Biochemist: A methionine on one of the target's helices sits among aromatic side chains of our starting antibody Fv. The target is the Escherichia coli PTS system N,N'-diacetylchitobiose-specific EIIA component.

Its sequence is: MMDLDNIPDTQTEAEELEEVVMGLIINSGQARSLAYAALKQAKQGDFAAAKAMMDQSRMALNEAHLVQTKLIEGDAGEGKMKVSLVLVHAQDHLMTSMLARELITELIELHEKLKA

The starting Fv is: VH: QVQLVQSGAEVKKPGASVKVSCKAFGYIFTDYPIHWVRQAPGQGLEWVGWIFPLIGFKRYAQKFQGRVTMTRDTSISTAYMELSRLRSDDTAVYYCARGDDIIKLGLASWGQGTMVTVSS VL: DIQMTQSPSSVSASVGDRVTIACQASQYISYGLNWYQQRPGKAPQLLIYAASWRASGVPSRFSGSGSGTDFTLTINSLQPEDFATYYCQQKLSLRPTFGGGTKLEIK

Here is the predicted structure of the unmutated complex.
Amino acid sequence: MMDLDNIPDTQTEAEELEEVVMGLIINSGQARSLAYAALKQAKQGDFAAAKAMMDQSRMALNEAHLVQTKLIEGDAGEGKMKVSLVLVHAQDHLMTSMLARELITELIELHEKLKA
Amino acid sequence: QVQLVQSGAEVKKPGASVKVSCKAFGYIFTDYPIHWVRQAPGQGLEWVGWIFPLIGFKRYAQKFQGRVTMTRDTSISTAYMELSRLRSDDTAVYYCARGDDIIKLGLASWGQGTMVTVSS
Amino acid sequence: DIQMTQSPSSVSASVGDRVTIACQASQYISYGLNWYQQRPGKAPQLLIYAASWRASGVPSRFSGSGSGTDFTLTINSLQPEDFATYYCQQKLSLRPTFGGGTKLEIK
């Protein structure tokens, strides 16, 4: 069995970037999925469930934000990290998930007012 | 209707390699990760890894790091898992699986499984 | 990796009984917990996602609860088709992990 502590470093930077990109995409996607599920609960009139799911969504989004913060700290303002189309794509997932959450929050409030 | 169809059963000797395929139907193959999960006879489920077909990114369980390779061919919507230096305790059913959509957070669609038997 | 511990490993019960299955994570996973049902000879099927939400088509007798590290799956009024093996899975990390399984057998 290969010793994981002794994996060659020749691909380490590329593998770390792939993990960062996938972490951003996956955690952002989880946040977005939970927000849409929350909206479905609100449409059915279950606003307590909707709020609970939106909290779960926020926690998933926080995981994506922690990954992004680590990238910024690793660059330390020296510009060492190359911007790639793949990293930009991952950031698009984060930003669109943030926007989706904000819009869904308003939609949930609207549905609550309509039931009131 | 998401469908994942896997290649047929394999019998291998210790030290050999096996490559299992998973052909996807009913959705845009490049939009979702494909997970691989195995189950030894009478045992529980064990996550092996995932591949994201759009960009080829992958993550493996540490137990399999260095022995497993996950690839895909987007032109035929097929994911592959290759496990090398097989041992008898690699005998298992190997499943591919995918989340149903971005609204659901679990592995909702599973292939039928591929039995891999490693024996001397 | 996050370790998932299920208990009990097996349970015998009768049609109509109520069964509770526990799952414990080795570290905080918030609500990132799924439950799967696997009937003999079949692939697993998603039962519960995000700790408490039933997947499409899952009967209301199945419920999940918990957050953080301690989770439960409850099956009310067991039916003959519920005799299967149940797995929890954490999905908070990029390396999802399964619990060891709980086999539910007819008494």
């Amino acid at each position: 069995m290969m010793d994981l502590d002794n994996i060659p470093d020749t691909q380490t930077e590329a593998e770390e970037l792939e993990e960062v990109v996938m972490g951003l995409i996956i955690n952002s996607g989880q946040a977005r999925s939970l927000a849409y599920a929350a909206l479905k609960q609100a449409k059915q009139g279950d606003f307590a469930a909707a709020k609970a799911m939106m909290d779960q969504s926020r926690m998933a989004l926080n995981e994506a934000h922690l990954v992004q913060t680590k990238l910024i700290e690793g660059d330390a303002g020296e510009g060492k990290m190359k911007v790639s189309l793949v990293l930009v794509h991952a950031q698009d997932h984060l930003m669109t998930s943030m926007l989706a959450r904000e819009l869904i929050t308003e939609l949930i409030e609207l549905h609550e007012k309509l039931k009131a | 209707q998401v469908q994942l169809v896997q290649s047929g059963a394999e019998v291998k000797k210790p030290g050999a390699s096996v490559k299992v395929s998973c052909k996807a139907f009913g959705y845009i193959f490049t939009d979702y990760p494909i997970h691989w999960v195995r189950q030894a006879p009478g045992q529980g489920l064990e996550w092996v890894g995932w591949i994201f077909p759009l960009i080829g990114f992958k993550r493996y369980a540490q137990k399999f790091q260095g022995r497993v390779t996950m690839t895909r061919d987007t032109s035929i919507s097929t994911a592959y898992m290759e496990l090398s230096r097989l041992r008898s305790d690699d005998t298992a059913v190997y499943y591919c699986a995918r989340g149903d959509d971005i609204i659901k957070l679990g592995l909702a669609s599973w292939g039928q499984g591929t039995m891999v038997t490693v024996s001397s | 990796d996050i370790q998932m511990t299920q208990s009990p490993s097996s349970v015998s019960a009768s049609v109509g009984d109520r069964v509770t299955i526990a799952c414990q994570a080795s570290q905080y996973i918030s609500y990132g917990l799924n439950w799967y049902q696997q009937r003999p000879g079949k692939a697993p099927q998603l039962l519960i996602y995000a700790a408490s939400w039933r997947a499409s088509g899952v009967p209301s007798r199945f419920s999940g609860s918990g957050s953080g590290t301690d989770f439960t799956l409850t099956i009310n009024s067991l039916q003959p088709e519920d005799f299967a093996t149940y797995y929890c899975q954490q999905k908070l990390s990029l390396r999802p992990t399964f619990g060891g399984g709980t086999k539910l057998e007819i008494k």

Structural biologist: That is Met22, modelled against VH Trp50, VH Phe52 and VH Phe57. All structures and binding effects here are computed, not measured. Numbering runs sequentially along each chain; binder residues carry VH or VL, and the rest are the target's.

Biochemist: What is the expected effect of VH F57I with VL W53T and VL K91E?

Structural biologist: They are expected to diminish binding, so the start remains the current lead. There, VH Phe57 covers Glu18, Val21, Met22 and Val86, VL Trp53 lies on Ala49 and Met53 and hydrogen-bonds to Gln56, and the VL Lys91 backbone bonds to Gln30. The variant cannot be placed reliably, so its contacts offer no explanation.

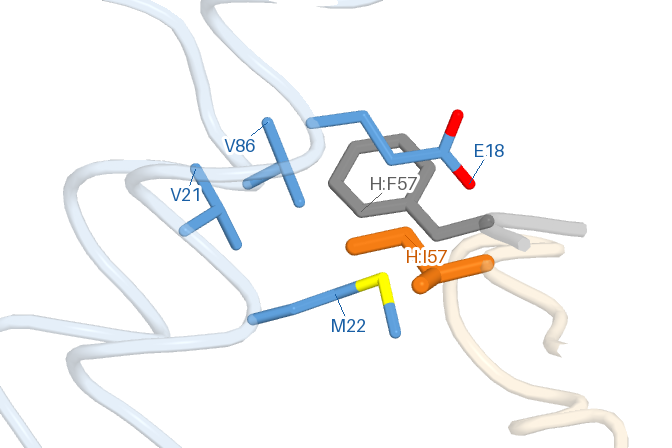
VH F57I beside Glu18, Val21, Met22 and Val86, with the old side chain gray, the new one orange and target residues blue. These views use one predicted model apiece and draw its polar contacts as dashes; only those that persist from model to model count as bonds in the text.

Biochemist: Which direction does binding move with VH F52S and VL Y31H?

Structural biologist: Downward, by prediction. VH Phe52 rests on Met22 and VL Tyr31 on Gln56. Smaller, polar replacements may cover these poorly, but there is no dependable model of the new complex.

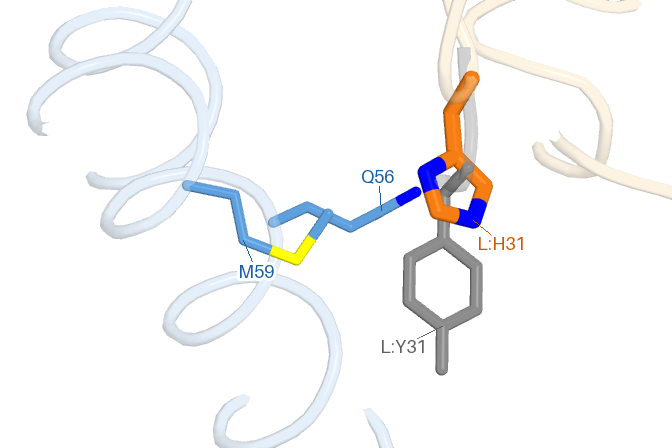
VL Y31H near Gln56 and Met59.

Biochemist: Does VH P33L with VL Y31F improve binding, or is it a liability?

Structural biologist: It greatly improves predicted binding and becomes the current lead. VH Leu33 grazes Met22 and Ile26, where proline has no stable contact. VL Phe31 keeps Gln56 and adds Leu34 and Met59, hydrophobic neighbors that plausibly suit a ring without a hydroxyl. Neither substitution can take sole credit.

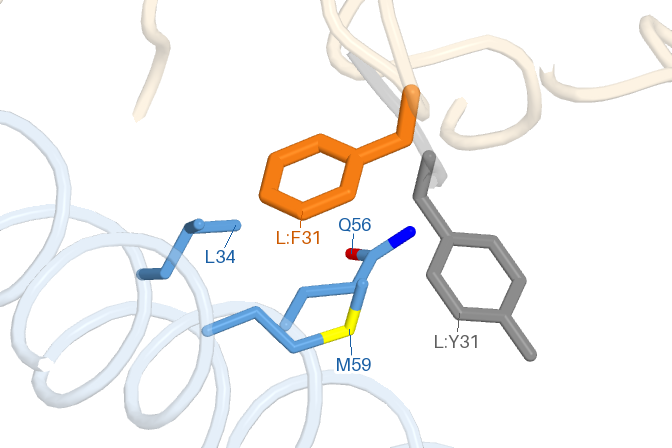
VL Y31F with Leu34, Gln56 and Met59.

Biochemist: How should VH L33V with VH L54N rank against the current lead?

Structural biologist: About level in the predictions, so the lead stays. The shorter VH Val33 brushes only Met22. VH Asn54 lies against His89 as leucine does and adds a hydrogen bond, but the VL Ala50 backbone loses its bond to Gln56. Gains and losses may cancel.

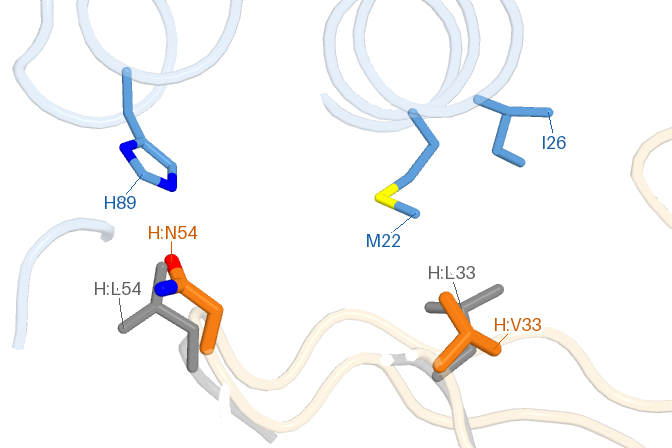
VH L54N and VH L33V with Met22, Ile26 and His89.

Biochemist: What should I expect from VH F52Y, VH F57I and VL W53T?

Structural biologist: Weaker predicted binding. VH Tyr52 gains a hydrogen bond to His89, but VH Ile57 loses Val86, and VL Thr53 meets Lys40 instead of tryptophan's patch of Ala49, Ala52, Met53 and Gln56. The Fv shifts and VL Phe31 leaves Leu34 and Met59, so lost hydrophobic cover may outweigh the new bonds.

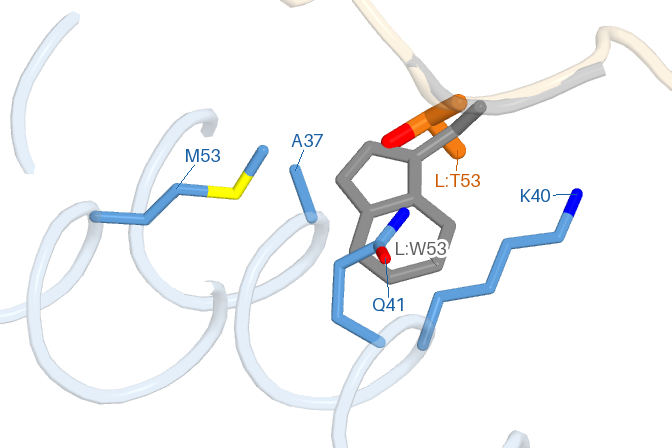
VL W53T near Ala37, Lys40, Gln41 and Met53, with the old binder overlaid on the new pose.

Biochemist: Which way does binding go with VH F57I and VH D101R?

Structural biologist: It stays about flat in the model, and neither is kept. VH Ile57 holds Glu18 and Met22 without Val86. VH Arg101 gives up aspartate's faint contacts with Gly29, Arg32 and Ser33. New salt bridges elsewhere, including VL Arg95 to Glu19, may compensate.

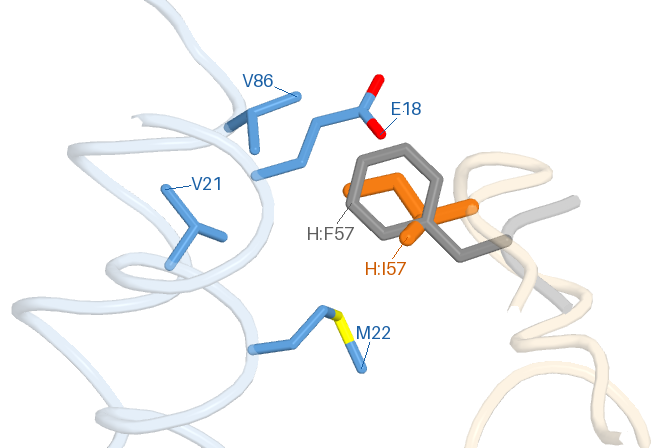
VH F57I with Glu18, Val21, Met22 and Val86.

Biochemist: Is VH I102L an improvement or a liability?

Structural biologist: Neither; it is predicted to be neutral, and the lead stands. VH Ile102 bonds to Ser33 through its backbone, whereas leucine only skims Arg32. VH Asp101 settles against Ser33, perhaps making up the difference.

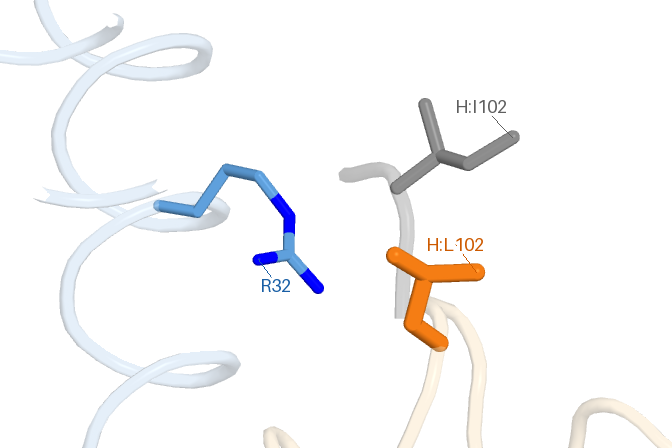
VH I102L near Arg32, with the old binder overlaid on the new pose.

Biochemist: Where does VH I28T with VH F57I rank?

Structural biologist: Above the current lead in predicted binding, so both carry forward. Neither residue at VH position 28 steadily touches the target, and VH Ile57 keeps Glu18 and Met22 while dropping Val86. These contacts don't explain the gain.

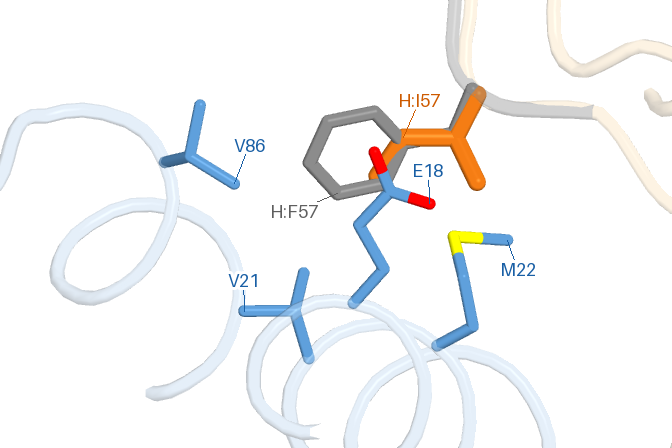
VH F57I alongside Glu18, Val21, Met22 and Val86.

Biochemist: What is the expected effect of VH I55F?

Structural biologist: It is expected to enhance binding slightly, and it joins the lead. Isoleucine reaches only Val86, while VH Phe55 spans Leu85, Val86 and His89. This substitution stands alone, and the broader ring probably helps by covering more nonpolar surface.

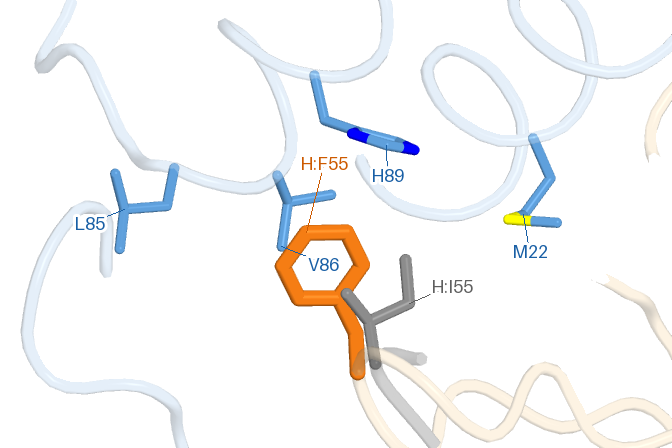
VH I55F with Met22, Leu85, Val86 and His89.

Biochemist: Which direction does binding take with VH D101N and VL W53L?

Structural biologist: Sharply downward, as modelled. VH Asn101 trades aspartate's hydrogen bond to Ser33 for contact with Ile25. VL Leu53 leaves the tryptophan's patch for Ala37, Lys40 and Gln41. The Fv moves and VH Arg59 loses its salt bridge to Glu18. Hydrophobicity alone may be insufficient at VL position 53.

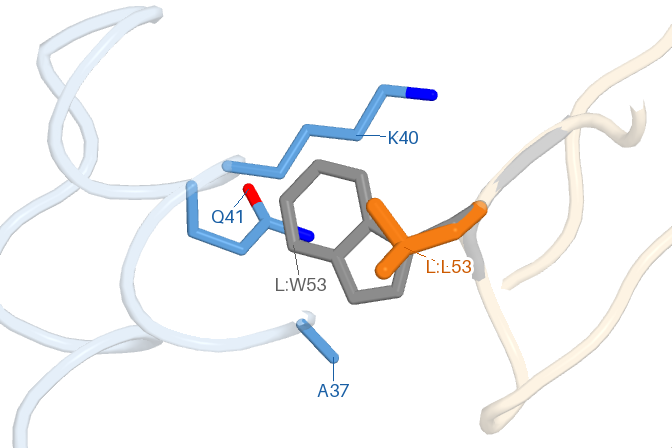
VL W53L near Ala37, Lys40 and Gln41, with the old binder overlaid on the new pose.

Biochemist: Do VH I103K and VL W53M help or hurt?

Structural biologist: They are a large predicted liability. VH Lys103 meets Tyr36, where isoleucine meets Ser33. VL Met53 still touches the target's Met53 but loses Ala49, Ala52 and Gln56, and the Fv is displaced. A flexible chain presumably cannot replace a flat indole that also donates a hydrogen bond.

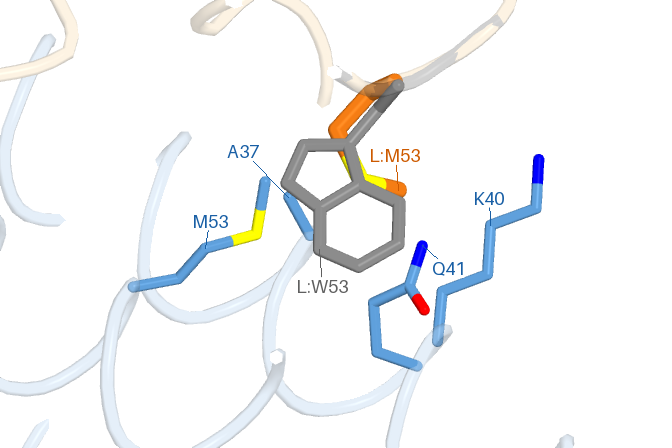
VL W53M near target Ala37, Lys40, Gln41 and Met53, with the old binder overlaid on the new pose.

Biochemist: How does VH F52R with VL F31Q compare with the current lead?

Structural biologist: It is predicted to rank far below. VH Phe52 lies on Met22 and His89, and VL Phe31 on Leu34, Gln56 and Met59. Charged or polar groups probably suit these largely nonpolar spots poorly, though the variant's placement is too uncertain to tell.

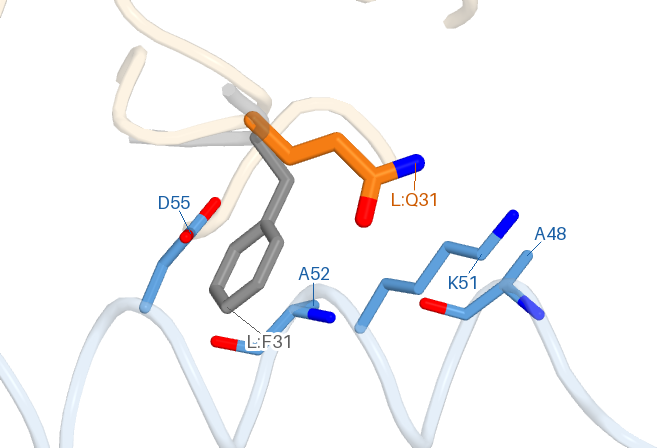
VL F31Q near Ala48, Lys51, Ala52 and Asp55, with the old binder overlaid on the new pose.

Biochemist: What do you expect of VH I57F, VH K104A and VL G32K?

Structural biologist: Slightly stronger computed binding, making this the current lead. VH Phe57 regains Val21 and Val86. The small VH Ala104 fits against Gly29 and Gln30, where lysine only grazes Gln30. Unlike glycine, VL Lys32 reaches Asn27 and Gln30, whose amides can accept its hydrogen bonds. Lost salt bridges to Glu19 may temper the shared gain.

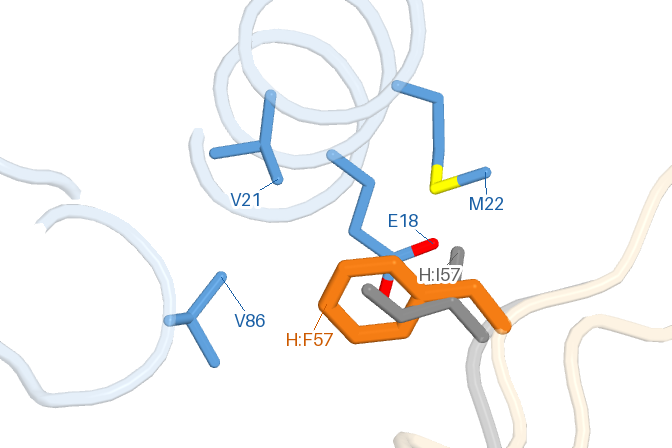
VH I57F with Glu18, Val21, Met22 and Val86.

Biochemist: Where does binding move with VL K32L?

Structural biologist: Essentially nowhere in the prediction, so lysine stays. Leucine loses the hydrogen bonds to Asn27 and Gln30 and merely brushes the latter. Either those bonds are worth little, or new contacts such as VH Phe57 on Leu4 offset them.

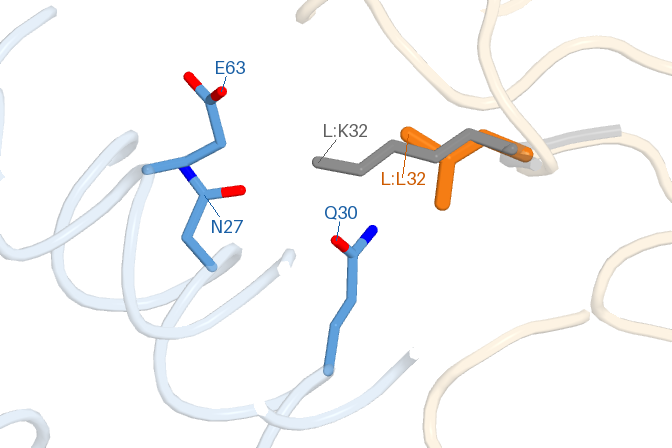
VL K32L with Asn27, Gln30 and Glu63.

Biochemist: Does VL K91E improve binding, or is it a liability?

Structural biologist: It improves predicted binding slightly and is kept. Lysine and glutamate both scarcely reach Gln30, so direct contact doesn't explain it. The effect may be indirect: VH Leu33 closes on Met22, and the backbones of VH Ile102 and VH Ala104 bond to Ser33 in place of VH Asp101.

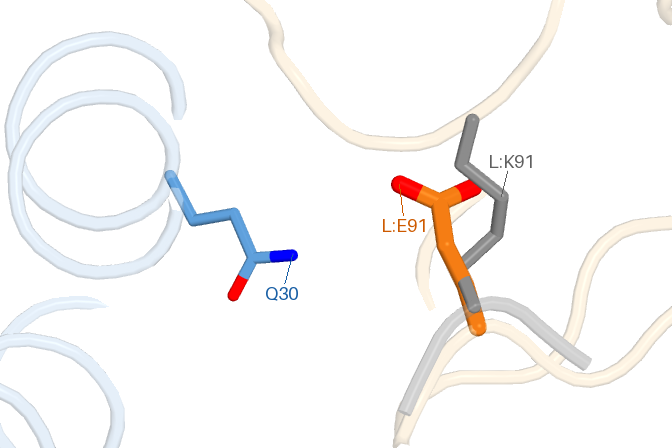
VL K91E beside Gln30.

Biochemist: How should the design with VH F55L, VH A104N and VL E91S be ranked?

Structural biologist: Level with the current lead, by computation, and it is not adopted. VH Leu55 keeps Val86 but loses His89, and VL Ser91 loses the faint touch on Gln30. VH Asn104 exchanges Gln30 and Ser33 for Ile26 and Gly29, hydrogen-bonding to the Ile26 backbone, which may balance the losses.

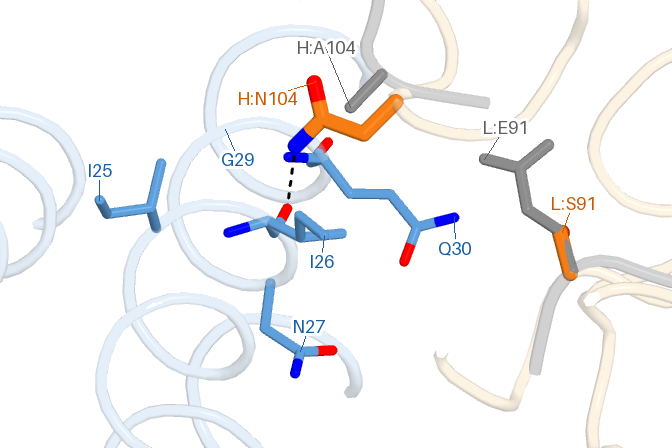
VH A104N and VL E91S with Ile25, Ile26, Asn27, Gly29 and Gln30.

Biochemist: What is the expected effect of VH I102D, VH I103G and VL W53T?

Structural biologist: They are expected to diminish binding. VH Asp102 swaps a backbone bond to Ser33 for a salt bridge with Arg32, while VH Gly103 loses a light contact with Ser33. VL Thr53 only skims Met53 and Gln56, and seems too small for the surface tryptophan covers.

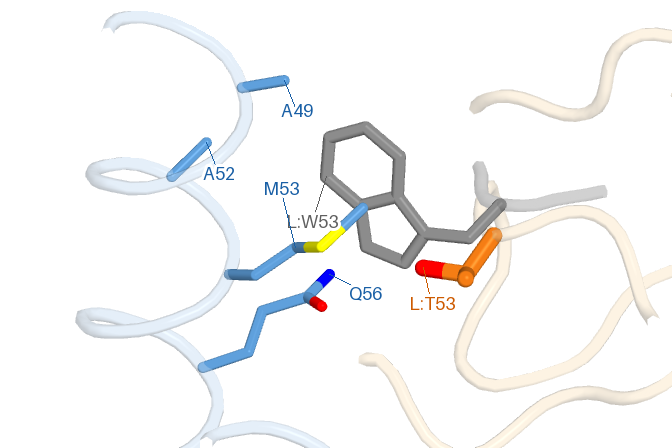
VL W53T with Ala49, Ala52, Met53 and Gln56.

Biochemist: Which direction does binding move with VL A50N and VL W53M?

Structural biologist: Steeply downward, in the model. VL Asn50 touches Leu34 and hydrogen-bonds to Gln56, as alanine's backbone does. Of the tryptophan's partners, VL Met53 keeps only the target's Met53. The Fv repositions and the VH backbone bonds to Ser33 disappear, suggesting a disturbance across both chains.

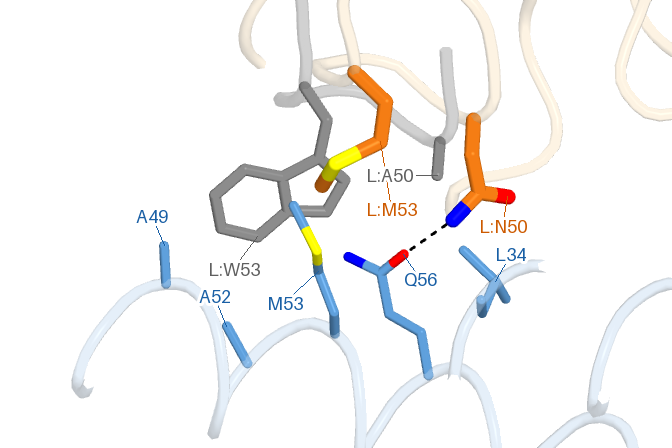
VL W53M and VL A50N with target Leu34, Ala49, Ala52, Met53 and Gln56.

Biochemist: Are VH F57I, VH I102D and VL W53T together a benefit or a liability?

Structural biologist: A predicted liability. VH Ile57 picks up Met2 but loses Val21 and Val86, and VH Asp102 preserves the backbone bond to Ser33. VL Thr53 retains only Met53. Since VH Ile57 is tolerated in other designs, I suspect the missing tryptophan, though it is not isolated here.

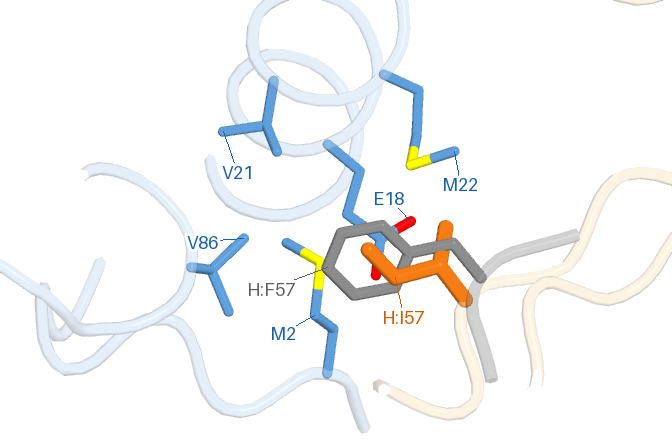
VH F57I with Met2, Glu18, Val21, Met22 and Val86.

Biochemist: Which design is best overall?

Structural biologist: The lead completed by VL K91E, which is predicted to bind far better than the start. It also carries VH I28T, VH P33L, VH I55F, VH K104A, VL Y31F and VL G32K.

Its sequence is: VH: QVQLVQSGAEVKKPGASVKVSCKAFGYTFTDYLIHWVRQAPGQGLEWVGWIFPLFGFKRYAQKFQGRVTMTRDTSISTAYMELSRLRSDDTAVYYCARGDDIIALGLASWGQGTMVTVSS VL: DIQMTQSPSSVSASVGDRVTIACQASQYISFKLNWYQQRPGKAPQLLIYAASWRASGVPSRFSGSGSGTDFTLTINSLQPEDFATYYCQQELSLRPTFGGGTKLEIK

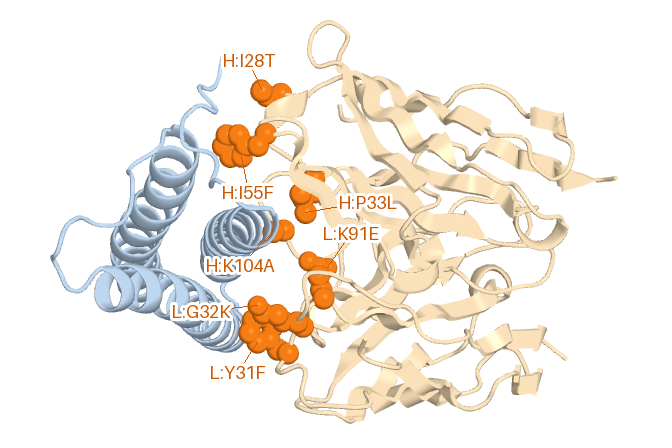
The final complex, with the target pale blue, the binder pale orange and side chains that differ from the start as orange spheres.

Biochemist: So what does this target want from a binder?

Structural biologist: The predictions favor aromatic cover on its helices. VL Trp53 spans Ala49, Ala52 and Met53 while bonding to Gln56, and VL Phe31 covers Leu34 and Met59. Around Met22 they favor VH Trp50, VH Phe52 and an aliphatic residue at VH position 33. VH position 57 accepts phenylalanine or isoleucine, and VH Phe55 adds a little at Val86 and His89.

Between those patches, the region around Gln30 and Ser33 is more permissive. The best design uses VH backbone hydrogen bonds there, with a slight preference for glutamate over lysine at VL position 91. An added hydrogen bond or salt bridge does not reliably raise predicted affinity.

The predictions argue against replacing VL Trp53 or VH Phe52, or putting histidine or glutamine at VL position 31. Those substitutions always come with others, so their individual costs are inferred, but every design containing one ranks lower.